Engineer: The target is a DUF493 domain-containing protein from the Bacteroidota/Chlorobiota group: MKLKGKIKSNGIGKQAKDFNKEQVNYPITFNFKAMMDAHIDDDENKQSLAEAFNKFDIKHSYTDKKISSKGTYVSFTYKITIVSKQIMNEFYAHLKTVNGLKFAL

The starting minibinder is: MTLKELLKARDKLQQIADEGIEDDDEEEEEEDDEELEELFERFQKLMKEYGFPVMKGPLPLRKKKARKKFKKTLKKVLQ

Co-folded model of the target and the binder:
Amino acid sequence: MKLKGKIKSNGIGKQAKDFNKEQVNYPITFNFKAMMDAHIDDDENKQSLAEAFNKFDIKHSYTDKKISSKGTYVSFTYKITIVSKQIMNEFYAHLKTVNGLKFAL
Amino acid sequence: MTLKELLKARDKLQQIADEGIEDDDEEEEEEDDEELEELFERFQKLMKEYGFPVMKGPLPLRKKKARKKFKKTLKKVLQ
Repeated sequence: MKLKGKIKSNGIGKQAKDFNKEQVNYPITFNFKAMMDAHIDDDENKQSLAEAFNKFDIKHSYTDKKISSKGTYVSFTYKITIVSKQIMNEFYAHLKTVNGLKFAL
Repeated sequence: MTLKELLKARDKLQQIADEGIEDDDEEEEEEDDEELEELFERFQKLMKEYGFPVMKGPLPLRKKKARKKFKKTLKKVLQ
């Protein structure tokens, strides 16, 4: 059989394979930013976030706060370390229950 | 698309959120932005597929300029 005509099994004529998605390697340290309701005191908002981190034994270090010009929202930034995919998933699922939290990246 | 590209987009979205908070803009409108919400949900789904979730929720981006930048960033990464 000629190599120019190539003998292709079904795999070559059908589609490209091995569309690999990279996965997060644990442990991972990253900036976590939470946008919270500024009607809640800063200390209370920070306590709510700390309780969420501590629930999952997440190492965290507060780094920054920004408040909106009209005072409606406040952003808290932490550098956090998450040690497993399971903790990552559970932590982000838990965020839905954190009082005053509007969104988190 | 790669995890590295998604993480760069996430970093950019964090920067835009900070800019939207710092803005003292009298022309701010509190409107539902269905396109922004849909784009963010698509981004959330994609991030979850790569193992790096983000919180689902209403986006508190009061500044119209910040919302526009958010959408532009999301559209670029989701193309």

Every structure here is a computed model, and every binding outcome is a prediction drawn from those models rather than a measurement.

With the starting binder as the reference, how does the first trial, p.Glu22Gln/p.Gly51Leu/p.Pro58Leu, fare?

Analyst: It underperforms badly in silico. All three changes sit in binder loops. Gly51 made a backbone hydrogen bond to target Tyr26; leucine loses it and rests against target Val24 instead, and the pose shifts. The loop may need glycine's flexibility. Gln22 also loosens from target Lys66, while binder position 58 stays peripheral.

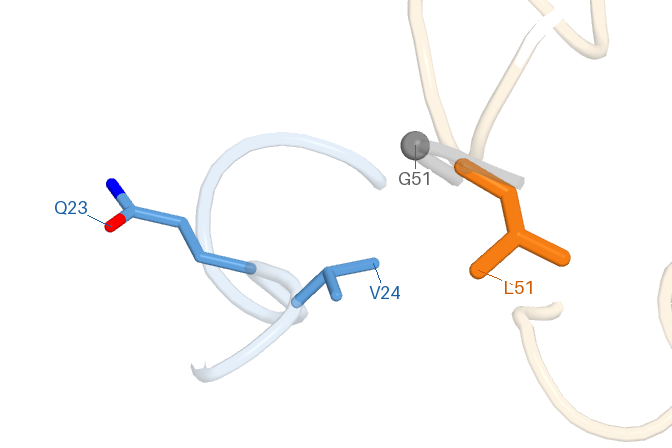
The p.Gly51Leu change near target Gln23 and Val24, with the old side chain gray, the new one orange and target residues blue. In every panel, a dashed line is a polar contact in that particular model; only those that persist from model to model count as bonds in the text.

Engineer: What about p.Ile21Arg/p.Glu49Thr/p.Arg62Tyr?

Analyst: This underperforms the reference in silico. Ile21, on the binder's first helix, lay against target Met35, Lys66, Ile67, Ser68 and Ser75. Arginine reaches only target Met35 and Tyr73, perhaps because its charge suits the site poorly. On the binder's second helix, Thr49 drops the salt bridge to target Lys21, and the loop's Tyr62 loses target Thr72 and Tyr73.

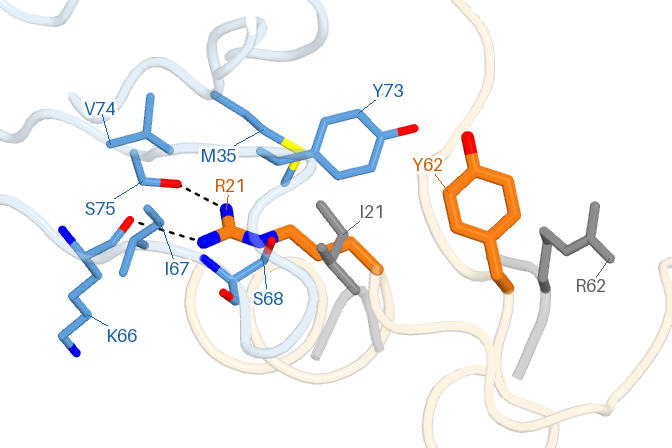
The p.Ile21Arg/p.Arg62Tyr changes near target Met35, Lys66 and Tyr73, with the old binder overlaid on the new pose.

Engineer: And p.Leu3Lys/p.Asp24Tyr/p.Pro60Ile?

Analyst: It also underperforms in silico. Near the start of the binder's first helix, Leu3 covered target Val24 and made a backbone hydrogen bond to target Glu22. Lysine loses both, suggesting a preference for a nonpolar side chain. In the binder's loops, Tyr24 finds no stable partner and Ile60 keeps proline's contacts.

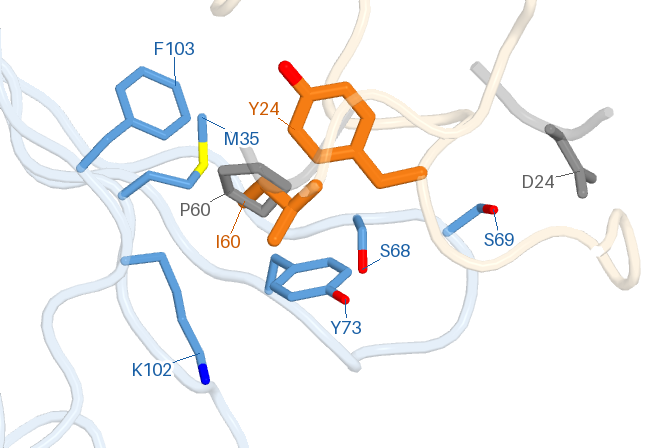
The p.Pro60Ile/p.Asp24Tyr changes near target Met35, Ser69, Tyr73 and Phe103.

Engineer: How does p.Arg10Tyr/p.Asp23Gly/p.Gly51Met do?

Analyst: In silico, it underperforms. Arg10, on the binder's first helix, lay against target Phe30 and hydrogen-bonded to the backbone of target Asn31 and Leu105. Tyrosine engages only the leucine, probably because one hydroxyl cannot replace arginine's several donors. Replacing binder Gly51 again costs the bond to target Tyr26, whereas the loop's Gly23 keeps its backbone bond to target Ser69.

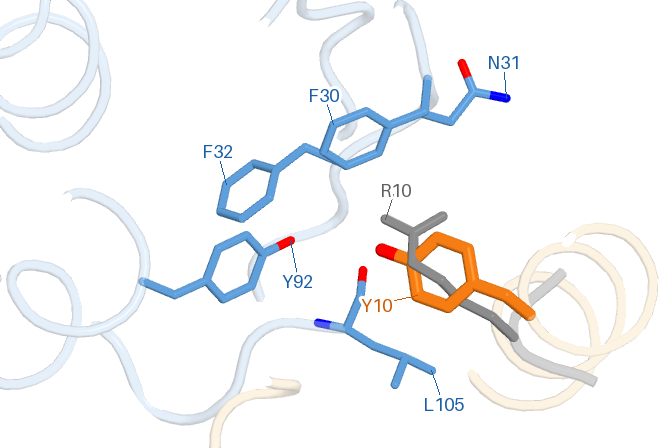
The p.Arg10Tyr change near target Phe30, Asn31 and Leu105.

Engineer: What happens with p.Leu13Tyr/p.Glu22Arg/p.Leu59Arg?

Analyst: The design underperforms in silico. Tyr13, on the binder's first helix, gains contact with target Leu105, but binder Arg22 leaves target Lys66 and the loop's Arg59 loses leucine's contact with target Phe103. That ring may favor an uncharged, nonpolar neighbor.

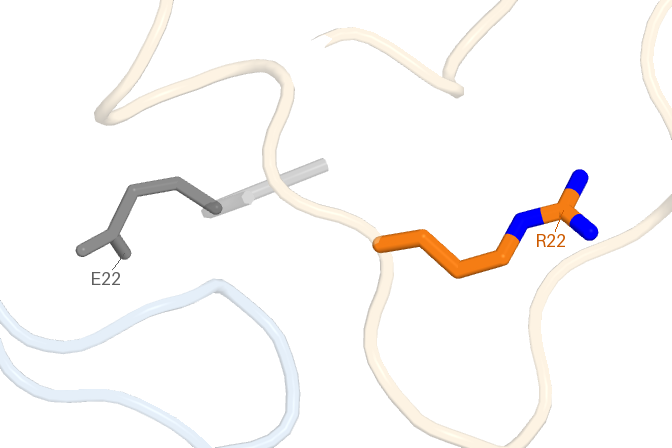
The p.Glu22Arg change, with the old binder overlaid on the new pose and no target residue near enough to draw.

Engineer: Next is p.Phe40Tyr/p.Glu49Lys/p.Pro53Met.

Analyst: This outperforms the reference in silico and replaces it. Tyr40, on the binder's second helix, adds target Phe103 to the contact with target Leu105. The loop's Met53 meets target Met88 and Tyr92 as proline did, and its flexible, nonpolar chain plausibly fits that helix face. Binder Lys49 gives up the salt bridge to target Lys21, so that pairing appears dispensable. No single change can take the credit.

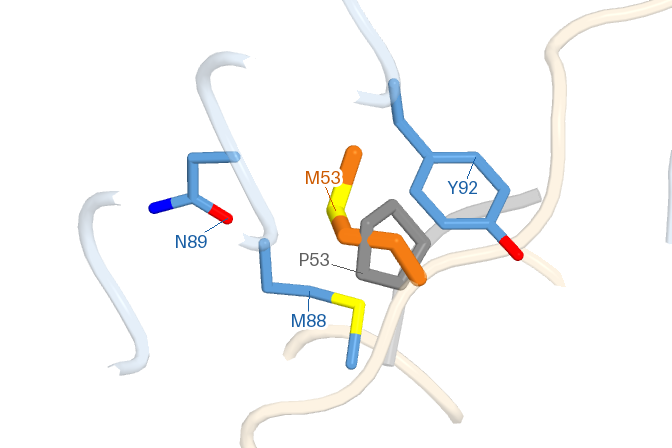
The p.Pro53Met change near target Met88, Asn89 and Tyr92.

Engineer: On that reference, what does p.Gln14Leu/p.Ala17Phe/p.Glu22Ala do?

Analyst: It underperforms in silico. On the binder's first helix, Phe17 reaches target Lys33, Met35 and Phe103, which alanine hardly approached. But Leu14 cannot make glutamine's hydrogen bonds to the backbone of target Asn31 and Leu105, and that loss may outweigh the added packing. Binder position 22 is marginal before and after.

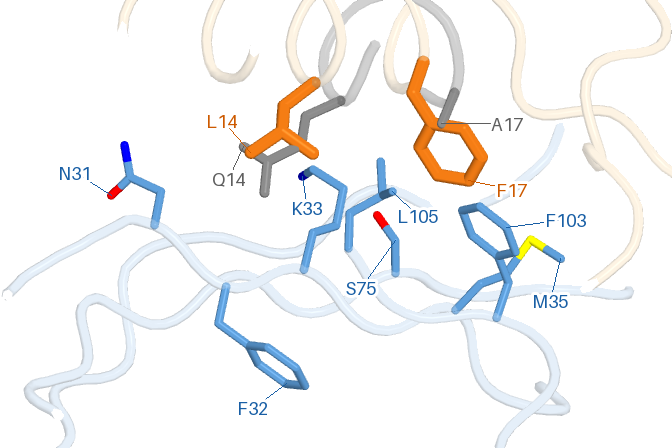
The p.Gln14Leu/p.Ala17Phe changes near target Asn31, Lys33, Met35, Phe103 and Leu105.

Engineer: How about p.Leu3Phe/p.Tyr50Leu/p.Pro58Arg?

Analyst: That underperforms by a wide margin in silico. Binder Phe3 reaches target Ile28 but abandons target Glu22. Leu50, on the binder's second helix, also leaves that glutamate for target Gln23, though its backbone bond to target Val24 survives. A weaker grip on this target loop is a possible cause. Binder Arg58 makes no lasting contact.

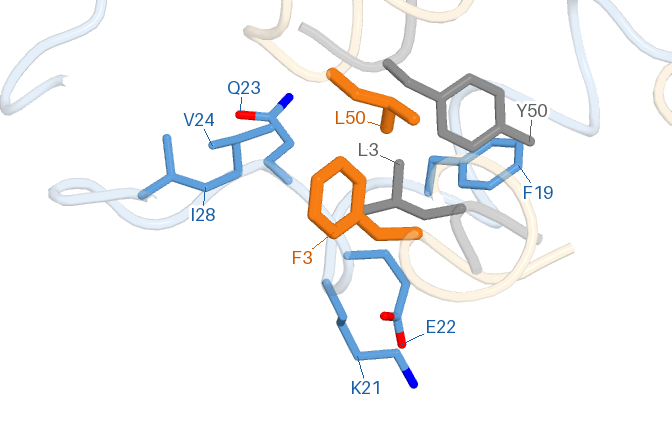
The p.Tyr50Leu/p.Leu3Phe changes near target Glu22, Gln23, Val24 and Ile28.

Engineer: And p.Asp18Thr/p.Lys56Glu/p.Leu59Lys?

Analyst: It underperforms sharply in silico. Asp18, on the binder's first helix, formed a salt bridge with target Lys33, lay beside target Lys66 and hydrogen-bonded to target Ser75. Neutral threonine sustains none of this. Binder Lys59 loses target Phe103, as arginine did. The loop's Glu56 trades a backbone bond to target Lys96 for a salt bridge, apparently too little compensation.

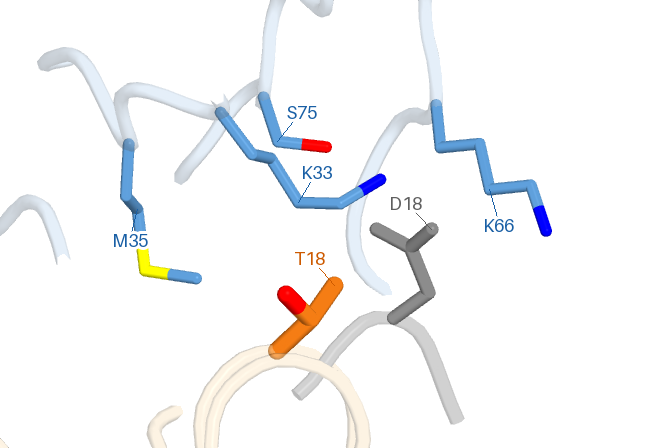
The p.Asp18Thr change near target Lys33, Lys66 and Ser75.

Engineer: What comes of p.Arg10Gln/p.Tyr40Phe/p.Arg62Glu?

Analyst: It underperforms heavily in silico, and the modeled arrangement is too uncertain to read contacts from. Shorter, neutral Gln10 might fail to reproduce binder Arg10's bonds to the target backbone, but that is conjecture. Binder Phe40 restores the starting residue, and Arg62 had only grazed target Tyr73.

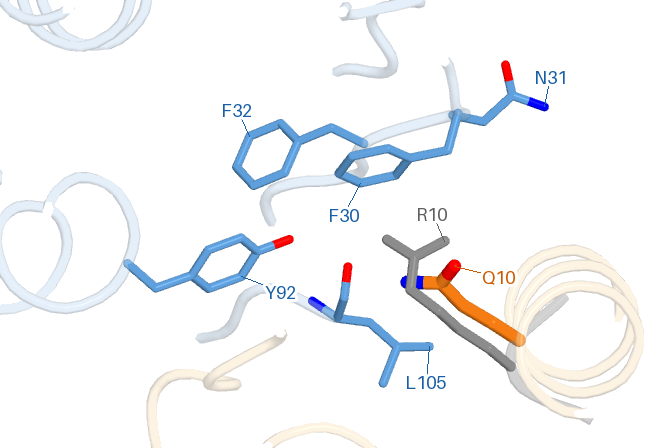
The p.Arg10Gln change near target Phe30, Asn31 and Leu105.

Engineer: How does p.Phe52Met/p.Met53Ser/p.Arg62Lys compare?

Analyst: It underperforms in silico. The binder's loop residue Phe52 spanned target Val24, Ile28, Phe30 and Met88. Methionine meets only target Met88 and Tyr92, while binder Ser53 leaves those two for a hydrogen bond to target Lys96. Binder Lys62 has no steady partner. The pose shifts, suggesting that the large nonpolar pair seats this loop.

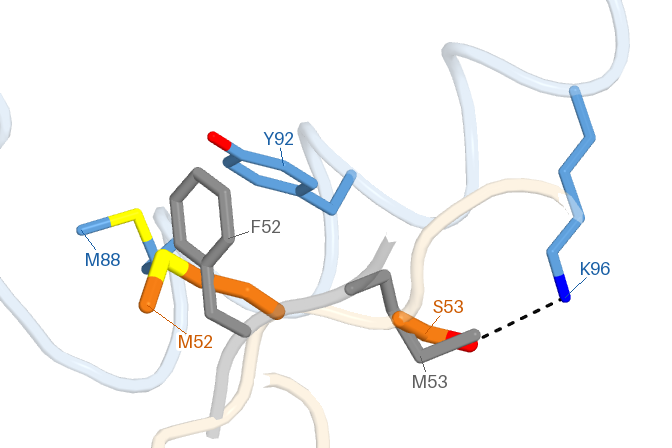
The p.Phe52Met/p.Met53Ser changes near target Met88, Tyr92 and Lys96, with the old binder overlaid on the new pose.

Engineer: What about p.Ala17Tyr/p.Val54Phe/p.Met55Ile?

Analyst: In silico, this greatly underperforms the reference. The binder's loop residue Met55 stretched across target Leu95, Lys96, Leu101, Phe103 and Ala104. Isoleucine keeps only Leu95 and Ala104, probably because it is shorter and branched. Binder Phe54 meets target Leu105 just as valine did, and Tyr17's gain of target Met35 and Phe103 does not rescue the design.

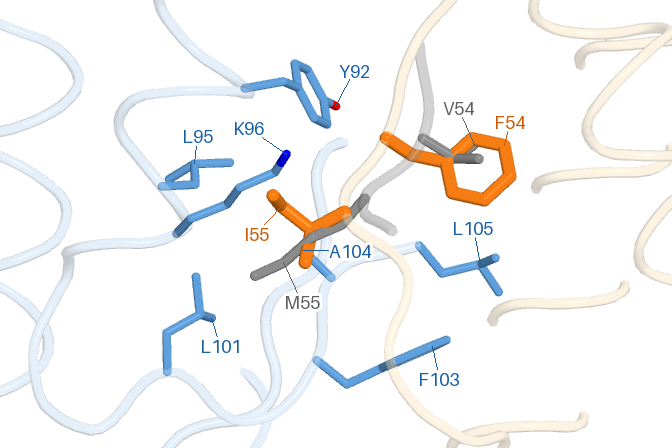
The p.Met55Ile/p.Val54Phe changes near target Leu95, Leu101, Phe103, Ala104 and Leu105.

Engineer: And p.Arg10Tyr/p.Gln14Val/p.Arg62Trp?

Analyst: This too underperforms steeply in silico. Binder Tyr10 again loses target Phe30 and Asn31. Binder Val14 still touches target Lys33 and Leu105 but forms no hydrogen bonds, so neither position now bonds to target Asn31's backbone. Packing seems a poor substitute for those donors. Binder Trp62 finds no stable contact.

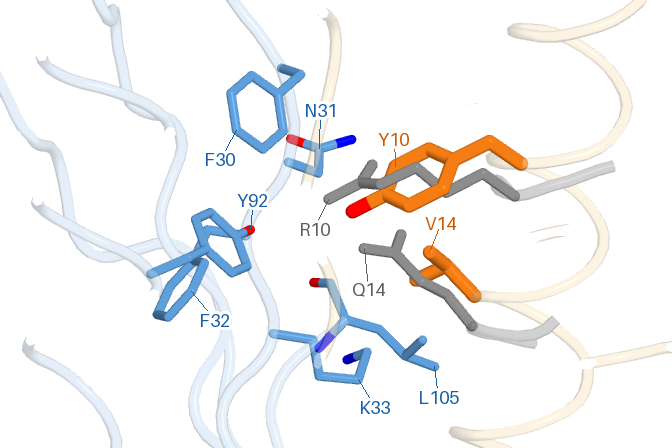
The p.Arg10Tyr/p.Gln14Val changes near target Phe30, Asn31, Lys33 and Leu105.

Engineer: What does p.Ala17Leu/p.Ile21Met/p.Asp24Glu give?

Analyst: It outperforms in silico and becomes the reference. Binder Ile21 had been left touching target Met35 and Ser68; the longer methionine adds target Lys66, Tyr73 and Ser75. Binder Leu17 reaches target Phe103, while Glu24 remains peripheral. Fuller nonpolar packing is a plausible explanation. The aromatics at binder position 17 reached that ring too, but came with costly-looking changes elsewhere, so leucine is not shown to be superior.

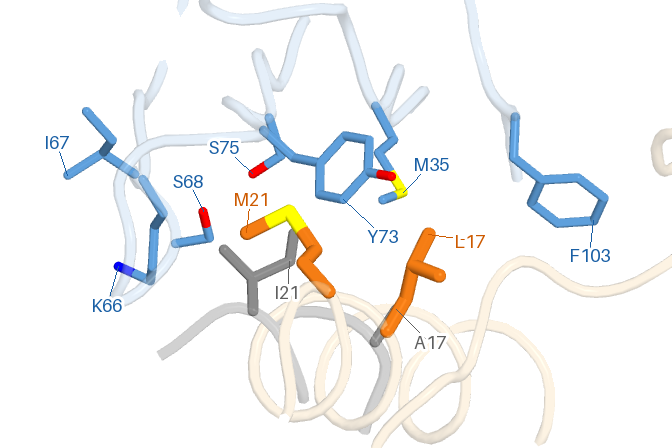
The p.Ile21Met/p.Ala17Leu changes near target Met35, Lys66, Tyr73, Ser75 and Phe103.

Engineer: From there, how does p.Leu3Ile/p.Glu22Ala/p.Leu59Pro fare?

Analyst: The design outperforms in silico, so all three changes enter the reference. Binder Ile3 keeps leucine's contacts and adds target Gln23. Binder Pro59 retains target Phe103 and may stiffen its loop, while Ala22 sits clear of the target. The first helix also seems better seated: binder Leu7 meets target Ile28, Asp11 hydrogen-bonds to target Asn31, and Leu13 meets target Leu105.

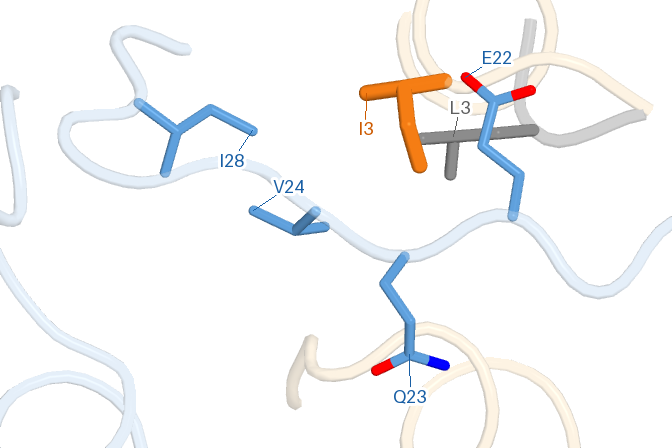
The p.Leu3Ile change near target Glu22, Gln23, Val24 and Ile28.

Engineer: What happens with p.Ile3Asp/p.Tyr50Ser/p.Phe52Leu?

Analyst: It underperforms in silico. Binder Leu52 keeps only target Val24, losing Ile28, Phe30 and Met88, which again suggests the patch needs a broad ring. Binder Asp3 and Ser50 both lose target Glu22, although the aspartate gains a hydrogen bond to target Asn25's backbone.

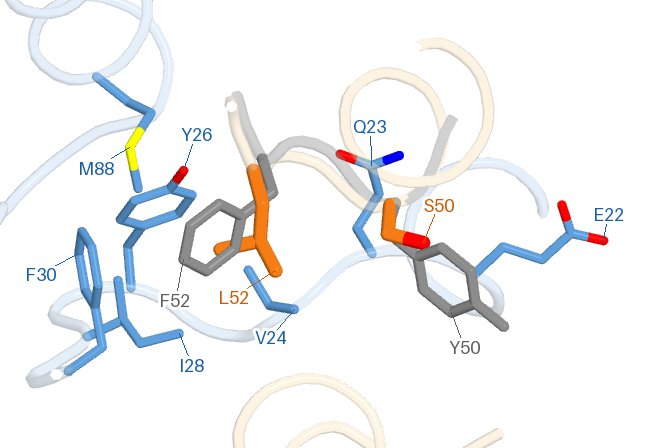
The p.Phe52Leu/p.Tyr50Ser changes near target Glu22, Val24, Ile28, Phe30 and Met88.

Engineer: And p.Ala22Asn/p.Tyr40Ile/p.Met53Trp?

Analyst: That underperforms by far in silico. Binder Ile40 loses target Phe103, perhaps for lack of reach. Binder Trp53 keeps target Tyr92 but loses Met88 and Asn89, so a bulky ring may fit less well than methionine. Binder Asn22 only brushes target Ser69, and the first helix's newly gained contacts disappear.

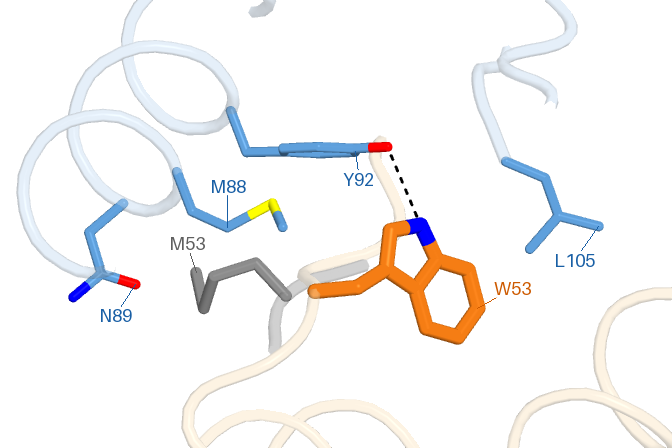
The p.Met53Trp change near target Met88, Asn89 and Tyr92.

Engineer: Which design is best overall?

Analyst: The one carrying p.Leu3Ile/p.Ala17Leu/p.Ile21Met/p.Glu22Ala/p.Asp24Glu/p.Phe40Tyr/p.Glu49Lys/p.Pro53Met/p.Leu59Pro. It far outperforms the start in silico, with a confidently modeled interface. Its sequence is: MTIKELLKARDKLQQILDEGMADEDEEEEEEDDEELEELYERFQKLMKKYGFMVMKGPPPLRKKKARKKFKKTLKKVLQ

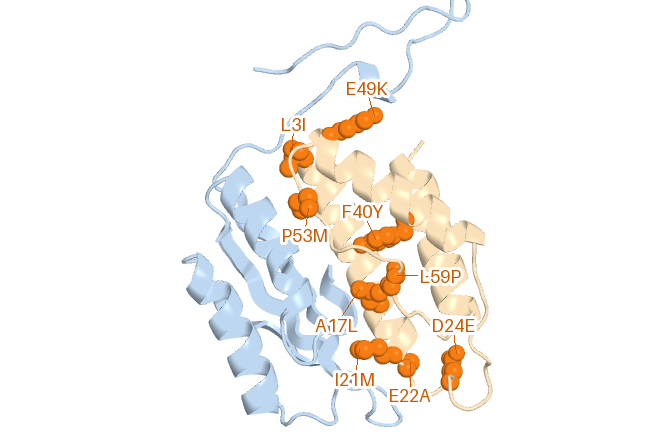
The whole final complex, with the target pale blue, the binder pale orange and side chains that differ from the start as orange spheres.

Engineer: So what does this target want from a binder?

Analyst: Changes always came in threes, so individual preferences are inferences. On the binder's first helix, the predictions favor hydrogen-bond donors, Arg10 and Gln14, facing the backbone of target Asn31 and Leu105, and acidic Asp18 beside target Lys33. They favor aliphatic side chains around these: Ile3 at target Val24, Leu17 at target Phe103 and Met21 at target Met35.

Further along the binder, they favor Tyr40 against target Phe103, Tyr50 against target Glu22, and Gly51 for its backbone bond to target Tyr26. The following loop wants nonpolar residues: aromatic Phe52 across target Val24, Ile28, Phe30 and Met88, flexible Met53 at target Met88 and Tyr92, long Met55 from target Leu95 to Phe103, and Pro59 against that same ring.

The predictions argue against charge at binder positions 3, 21 and 59, replacing glycine at 51, shrinking 52 or 55, and trading the polar anchors at 10, 14 and 18 for extra packing.